Interviewer: A lone phenylalanine sits among the aliphatic and polar residues of this site on FabG, the bacterial 3-oxoacyl-[acyl-carrier-protein] reductase. We have a 63-residue minibinder against it.

The target sequence is MEKQLDGYVAIVTGSTKGIGKAIAKDFAMKGADVVVIGTNKERAEKVVKELEQLGSKSFYKILDVSDFDAVHQAMDKVLQKMGKIDILVNNAGITKDNLLMKMSE

The starting binder is MRVHEPINFVGKNVIEVYFFQPPNGRNLSKKEIFSIADKVRELAMEETGEKDTETIYYEYYIN

Predicted structure:
């Protein structure tokens, strides 16, 4: 019984509710460790608890994705804490160029 | 360098999925990437009630 994303680290933006939450739960069910990104702490905490019950080593970051410095700092923290980023789901509208510049370092 | 796929923002819900694959180690196959991206699209359609939703994926190999 091998999970498809076991050992993967995924970031899902806009994942405290709606489409992003559904994606985060699906990735966690597939074995991924999922980082929850959103603007509401209480909703983020609830989602992390749900993901942990699915077996994910999850945590959250509260940030406004239009703030490029905050996005970069959050990605640095994920790299520091998790060691890598394998998948990123841009549900909340981070620009592609901003993401690619950070990951190319 | 310009963002690719600007046409996908017109009249659609667009979700981008970035896959960052190391040159050495475990990699997802093209079939696996398609399946994951298609599942993301399916989930988005379920949440929005079957509005036009498109998932765009990008595959990058990390140095």
């Amino acid at each position: 019984m091998e999970k498809q994303l076991d050992g993967y680290v995924a970031i899902v933006t806009g994942s405290t509710k709606g489409i992003g939450k559904a994606i985060a739960k699906d990735f966690a069910m597939k074995g991924a460790d999922v980082v929850v990104i959103g603007t509401n702490k209480e909703r983020a905490e609830k989602v992390v608890k749900e993901l942990e019950q699915l077996g994910s080593k999850s945590f959250y970051k509260i940030l406004d994705v239009s703030d490029f410095d905050a996005v970069h700092q959050a990605m640095d923290k994920v790299l520091q804490k998790m060691g890598k980023i394998d998948i990123l789901v841009n549900n909340a509208g981070i620009t592609k160029d901003n993401l690619l510049m950070k990951m190319s370092e | 360098m310009r963002v690719h796929e600007p046409i996908n923002f017109v009249g659609k819900n667009v979700i981008e999925v970035y896959f960052f694959q190391p040159p050495n180690g475990r990699n997802l196959s093209k079939k696996e990437i398609f399946s994951i991206a298609d599942k993301v699209r399916e989930l988005a359609m379920e949440e929005t009630g079957e509005k036009d939703t498109e998932t765009i994926y990008y595959e990058y190999y990390i140095n």

How do they meet?

Designer: That phenylalanine, the target's Phe27, lies under the binder's helix along with Ile19 and Ile23. The binder's second strand pairs with the target's backbone at Asp86, Leu88 and Asn90. Structures and outcomes here are computed rather than measured, with each substitution's effect inferred from a modelled complex. Each variant is compared with the baseline, the best design so far.

Interviewer: Explain what tryptophan in place of the binder's Lys39 does to binding.

Designer: It leaves predicted binding about unchanged. The helix lysine rests against target Asp26, whereas tryptophan reaches Gln4, Leu5 and Lys30. Nearby binder residues lose some packing, so this may be an even trade. The starting design remains the baseline.

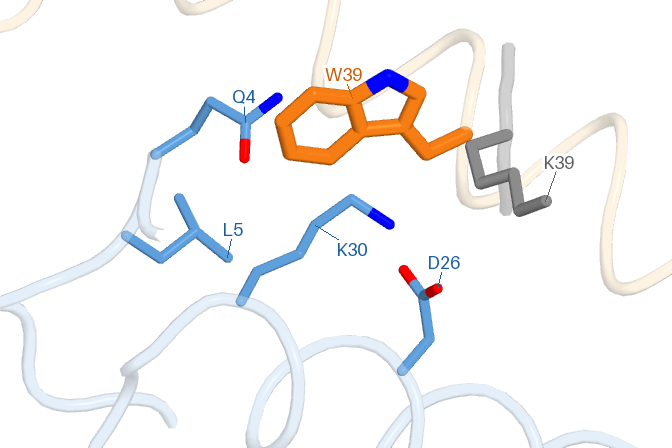
Tryptophan (orange) in place of Lys39 (gray), with target Gln4, Leu5, Asp26 and Lys30 in blue. Each close-up shows one of several predicted models, with close polar atoms joined by dashes; some don't hold up in repeat predictions, and the text doesn't count them.

Interviewer: I'm tempted to drop isoleucine in place of Tyr18 from the panel. Would that mean missing a better binder?

Designer: No, it is predicted to bind about the same. This strand position keeps its backbone hydrogen bond and packing with target Leu88, exchanging Lys96 and Leu99 for Leu100. An aromatic ring seems optional here.

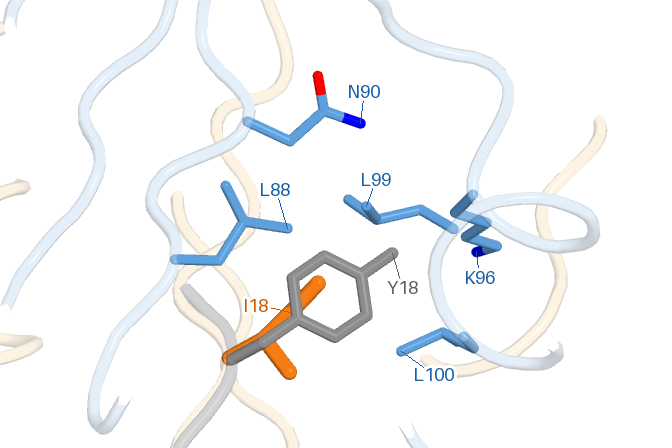
Isoleucine in place of Tyr18, with target Leu88, Lys96, Leu99 and Leu100.

Interviewer: Would methionine in place of Phe20, with aspartate in place of Arg26, be a gain or a loss?

Designer: Neither, in the prediction. Methionine, also hydrophobic, reproduces the ring's packing on target Ile85, Asp86 and Met103. In the binder's loop, arginine's hydrogen bond to target Asp6 and packing on Tyr8 give way to a backbone hydrogen bond with Tyr8.

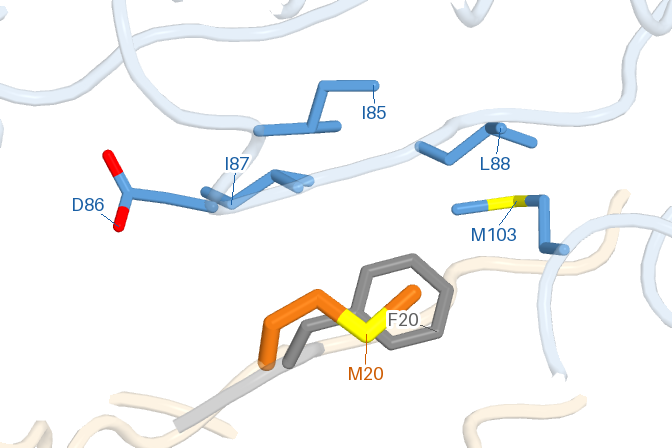
Methionine in place of Phe20, with target Ile85, Asp86 and Met103.

Interviewer: Is the interaction likely to be reinforced by glutamate in place of Arg2?

Designer: No, it is predicted to stay as is. Neither residue on this first strand holds a steady contact with the target, which probably explains why reversing the charge matters so little.

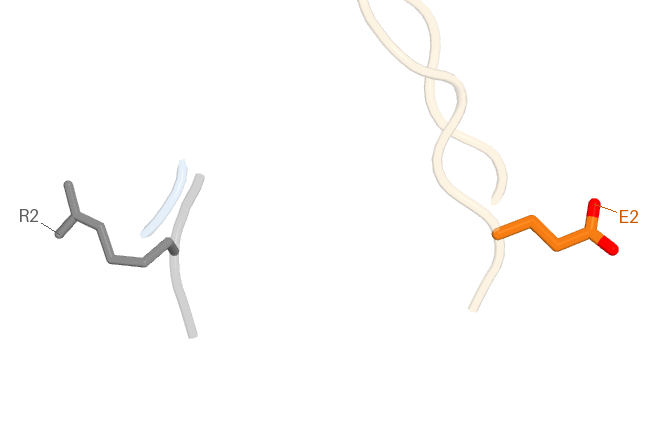
Glutamate in place of Arg2, with the old binder laid onto the new pose and no target residue close enough to draw.

Interviewer: Explain what tyrosine in place of Phe20 does.

Designer: Modelled binding holds level. The ring still lies against target Ile85, Asp86 and Met103, and the backbone bond to Asp86 survives. The added hydroxyl finds no hydrogen-bonding partner on the target.

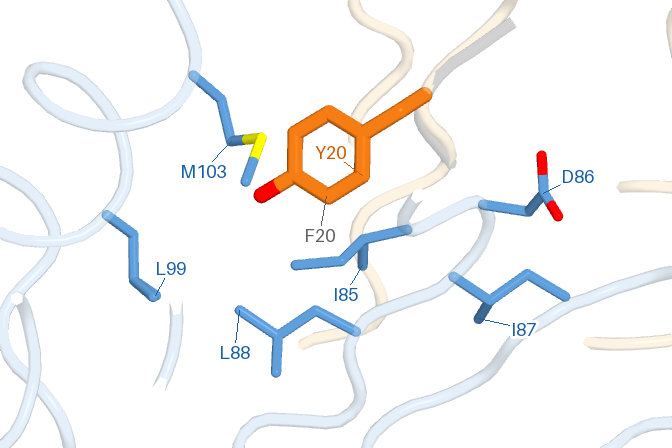
Tyrosine in place of Phe20, with target Ile85, Asp86 and Met103.

Interviewer: Would I miss a better binder by dropping glutamine in place of Glu16 with leucine in place of Tyr60?

Designer: No, the expected binding is similar. Glutamine keeps glutamate's hydrogen bonds to target Asn90, so these apparently need no charge. Leucine, on the third strand, loses tyrosine's contact with target Leu100 at no evident cost.

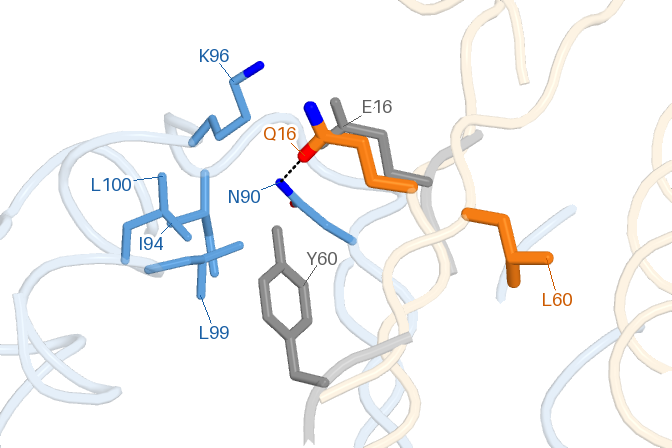
Glutamine in place of Glu16 and leucine in place of Tyr60, with target Asn90, Lys96 and Leu100.

Interviewer: Would aspartate in place of Tyr61 be a gain or a loss?

Designer: Neither is predicted. This third-strand position has no lasting contact with the target before or after, so even exchanging a ring for an acid changes little.

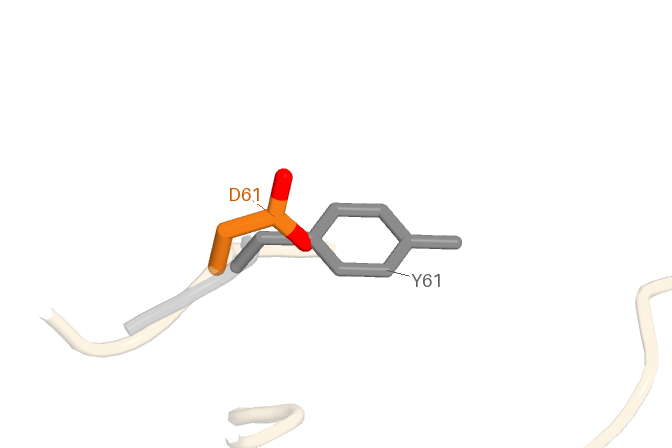
Aspartate in place of Tyr61, with no target residue close enough to draw.

Interviewer: Is the interaction likely to be reinforced by lysine in place of Glu16 and valine in place of Phe19?

Designer: No, the model leaves it much as it is. Lysine keeps the backbone pairing with target Asn90 and swaps the side-chain hydrogen bond for a salt bridge to Asp97. Valine loses phenylalanine's packing on target Ile87 and only grazes Asp86. A gain and a loss could be cancelling.

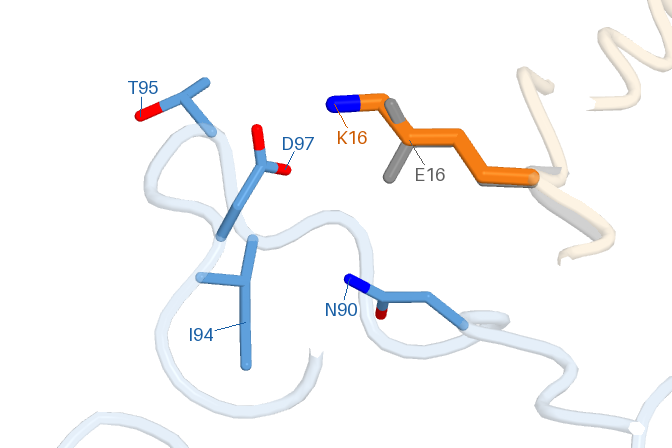
Lysine in place of Glu16, with target Asn90 and Asp97.

Interviewer: Explain what tryptophan in place of Leu28 does.

Designer: Predicted binding is essentially unchanged, though the pose shifts. The loop leucine touches target Leu5 and Tyr8, while the larger ring spans Tyr8, Asp86 and Ile87. The binder's Ile36 loses target Gln4, so the bulk seems to redistribute contact.

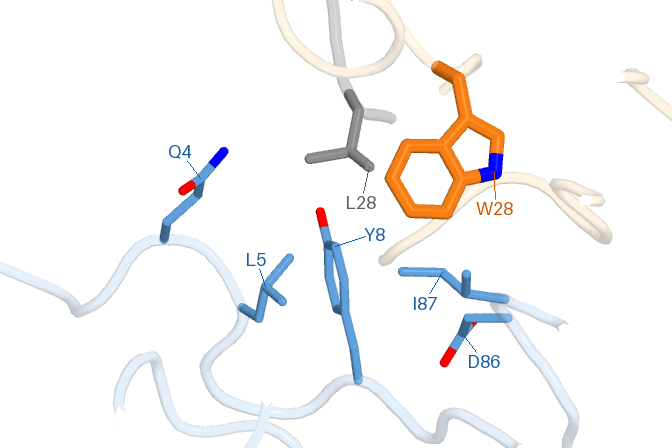
Tryptophan in place of Leu28, with target Leu5, Tyr8, Asp86 and Ile87.

Interviewer: I'm tempted to drop lysine in place of Phe34. Would I be missing something better?

Designer: No, it is computed to bind about the same. Although it belongs to the binding helix, this position makes no steady target contact with either side chain.

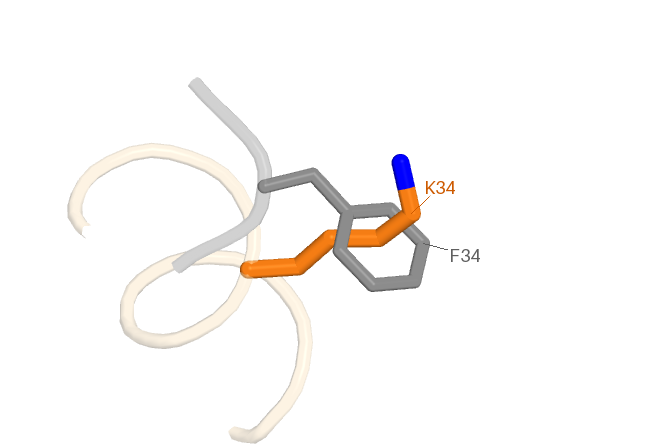
Lysine in place of Phe34, with no target residue close enough to draw.

Interviewer: Would glycine in place of Ala44 be a gain or a loss?

Designer: Neither, as modelled. Alanine's methyl group sits against target Ile19, which glycine hardly reaches. The binder's Glu47 and Thr48 also cover Ile19 and may make the methyl dispensable.

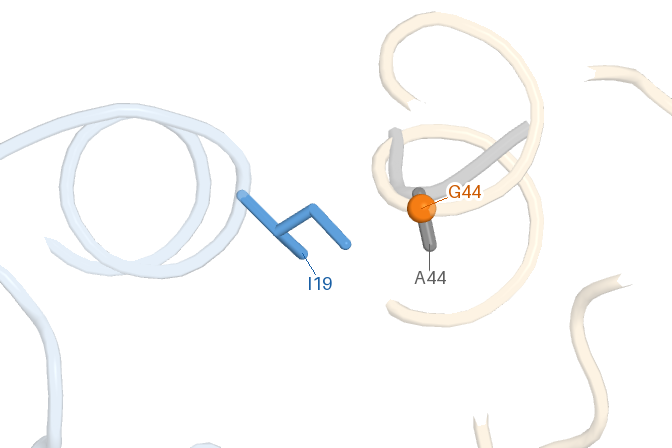
Glycine in place of Ala44, with target Ile19.

Interviewer: Is phenylalanine in place of Tyr18 likely to reinforce the interaction?

Designer: No, it is expected to leave it as is. The ring keeps target Leu88, Lys96 and Leu99 and adds Leu100. The hydroxyl appears unnecessary against these leucines.

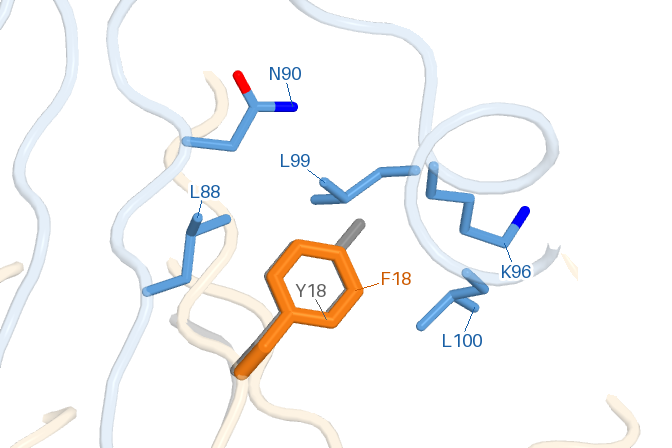
Phenylalanine in place of Tyr18, with target Leu88, Lys96, Leu99 and Leu100.

Interviewer: Explain what aspartate in place of Glu32 and tryptophan in place of Glu47 do together.

Designer: They leave predicted binding about where it is. Both lie on the helix. Aspartate hydrogen-bonds to target Gln4, which glutamate only brushes. Tryptophan keeps target Gly18 and Ile19 but loses Ala22, so its size brings no new partner.

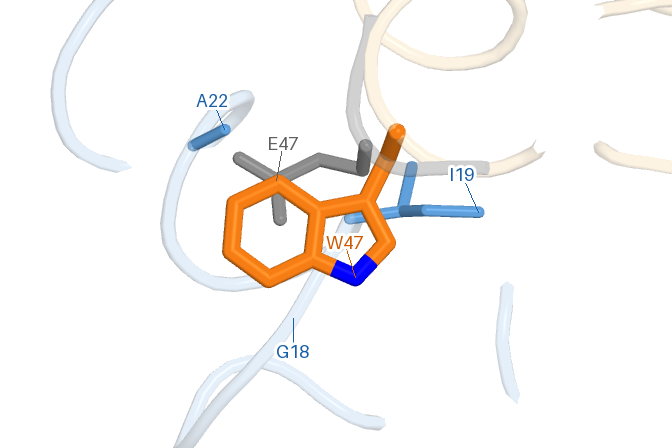
Tryptophan in place of Glu47, with target Gly18, Ile19 and Ala22.

Interviewer: If I drop tryptophan in place of Tyr18 with isoleucine in place of Glu47, do I miss a better binder?

Designer: No, predicted binding is comparable. Tryptophan covers target Leu88, Leu99 and Leu100, leaving Lys96, and isoleucine keeps Gly18 and Ile19 without Ala22. The binder's Lys39 gains a salt bridge to target Asp26, while other contacts lapse. The baseline is still the starting design.

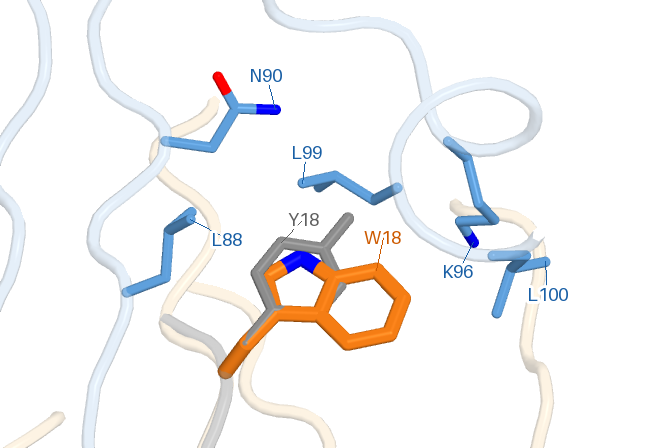
Tryptophan in place of Tyr18, with target Leu88, Lys96, Leu99 and Leu100.

Interviewer: Would phenylalanine in place of Pro6 be a gain or a loss?

Designer: A predicted gain, and it becomes the baseline. Proline has no steady target contact, whereas phenylalanine makes a backbone hydrogen bond to target Asn90. The pose shifts, bringing the binder's Val3 onto target Ile85 and its His4 onto Val71 and His72, while its Tyr18 and Phe20 lose some packing. Proline lacks a backbone NH, so replacing it may free the first strand to engage, with the ring itself perhaps secondary.

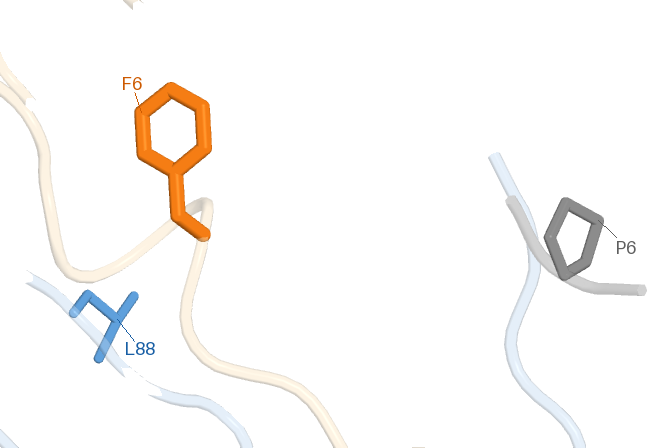
Phenylalanine in place of Pro6, with target Leu88 and the old binder laid onto the new pose.

Interviewer: Is the interaction likely to be reinforced by tryptophan in place of Phe20 and proline in place of Glu32?

Designer: No, it is predicted to be severely undermined, and the model cannot place the binder reliably. In the baseline, Phe20 pairs with target Asp86 and lies against Leu88, while Glu32 skims Gln4. Tryptophan may be too bulky where methionine and tyrosine fit the starting design, or proline may disturb the helix. This variant cannot separate the two, and neither is kept.

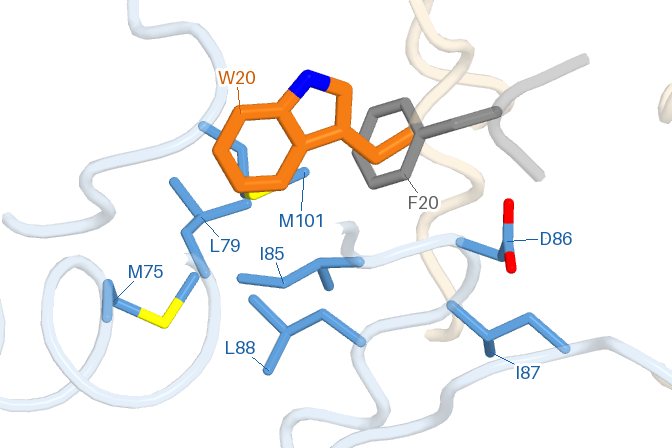
Tryptophan in place of Phe20, with target Ile85, Asp86, Ile87 and Leu88.

Interviewer: Explain what asparagine in place of Tyr18 and alanine in place of Ile36 do.

Designer: They impair predicted binding, so the baseline stays. Asparagine keeps the backbone bond to target Leu88 but loses the packing that isoleucine, phenylalanine and tryptophan all preserve. Alanine gives up target Phe27 and scarcely reaches Gln4. Lost hydrophobic contact is the likely cause, though either position could be responsible.

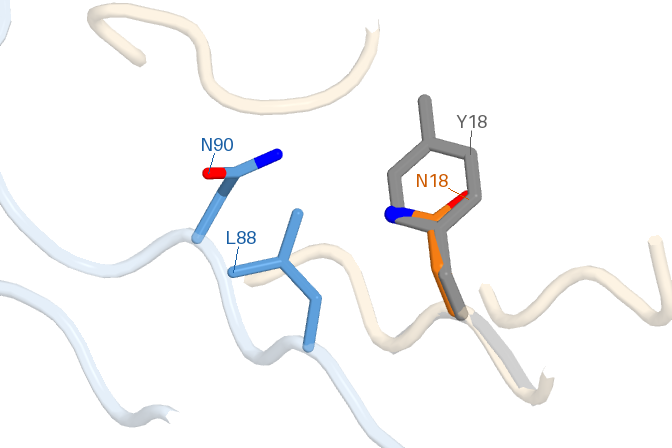
Asparagine in place of Tyr18, with target Leu88 and Asn90.

Interviewer: I'm tempted to drop threonine in place of Val14 with glutamine in place of Glu32. Would I miss a better binder?

Designer: No, it is predicted to bind about the same. The binder's position 14 only grazes target Asn90, and its position 32 Gln4, both before and after. Such marginal positions seem to accept mild changes.

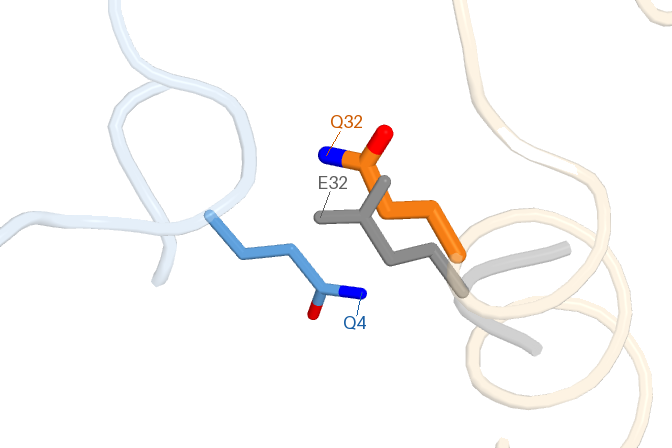
Glutamine in place of Glu32, with target Gln4.

Interviewer: Would leucine in place of Arg26, with phenylalanine in place of Thr48, be a gain or a loss?

Designer: A large predicted gain, and both are carried forward. Leucine loses the backbone hydrogen bond to target Tyr8 and hardly touches it. Phenylalanine, like threonine, rests on target Ile19, but offers a broader hydrophobic face. The pose shifts again: the binder's Glu5 forms a salt bridge with target Lys96, its Tyr18 regains Leu99 and its Phe20 regains Met103, while its Val3 and His4 let go. Better seating could explain the gain, but neither substitution can be credited alone.

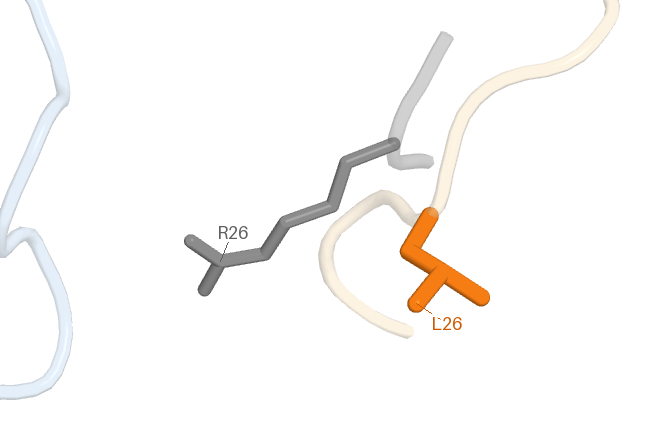
Leucine in place of Arg26, with the old binder laid onto the new pose and no target residue close enough to draw.

Interviewer: Which design is best overall?

Designer: That last variant, carrying Phe6, Leu26 and Phe48. Its modelled interface is confident, and it is predicted to bind far better than the start.

Its sequence is MRVHEFINFVGKNVIEVYFFQPPNGLNLSKKEIFSIADKVRELAMEEFGEKDTETIYYEYYIN

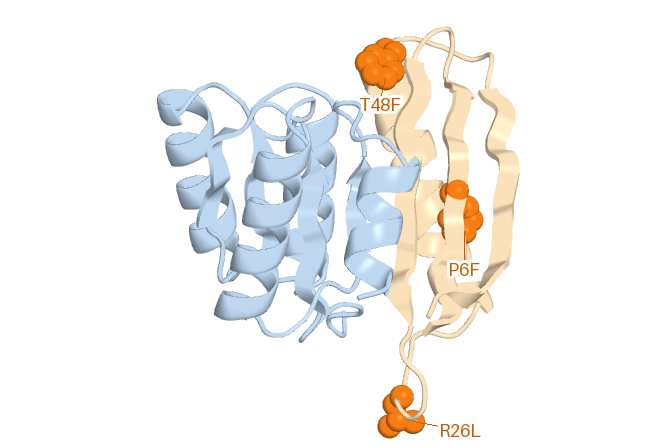
The final complex, with the target pale blue, the binder pale orange and the side chains that differ from the start as orange spheres.

Interviewer: What does this target want from a binder?

Designer: The predictions favor a strand whose positions 16, 18 and 20 pair with the backbone of target Asn90, Leu88 and Asp86. Binder position 16 accepts varied polar side chains. Position 18 suits a sizeable hydrophobic one against the target's leucines, and position 20 takes phenylalanine, tyrosine or methionine near target Met103.

They also favor a hydrophobic helix face, with binder Ile36, Val40, Leu43 and Phe48 covering target Phe27, Ile23 and Ile19. At the edges, binder Glu5 and Lys39 complement target Lys96 and Asp26. The best design has phenylalanine rather than proline at position 6, and Leu26 alongside Phe48, although Phe6 and Leu26 make little direct contact in the final pose.

The combinations to avoid, on these predictions, are tryptophan at binder position 20 with proline at 32, and a small polar residue at 18 with alanine at 36.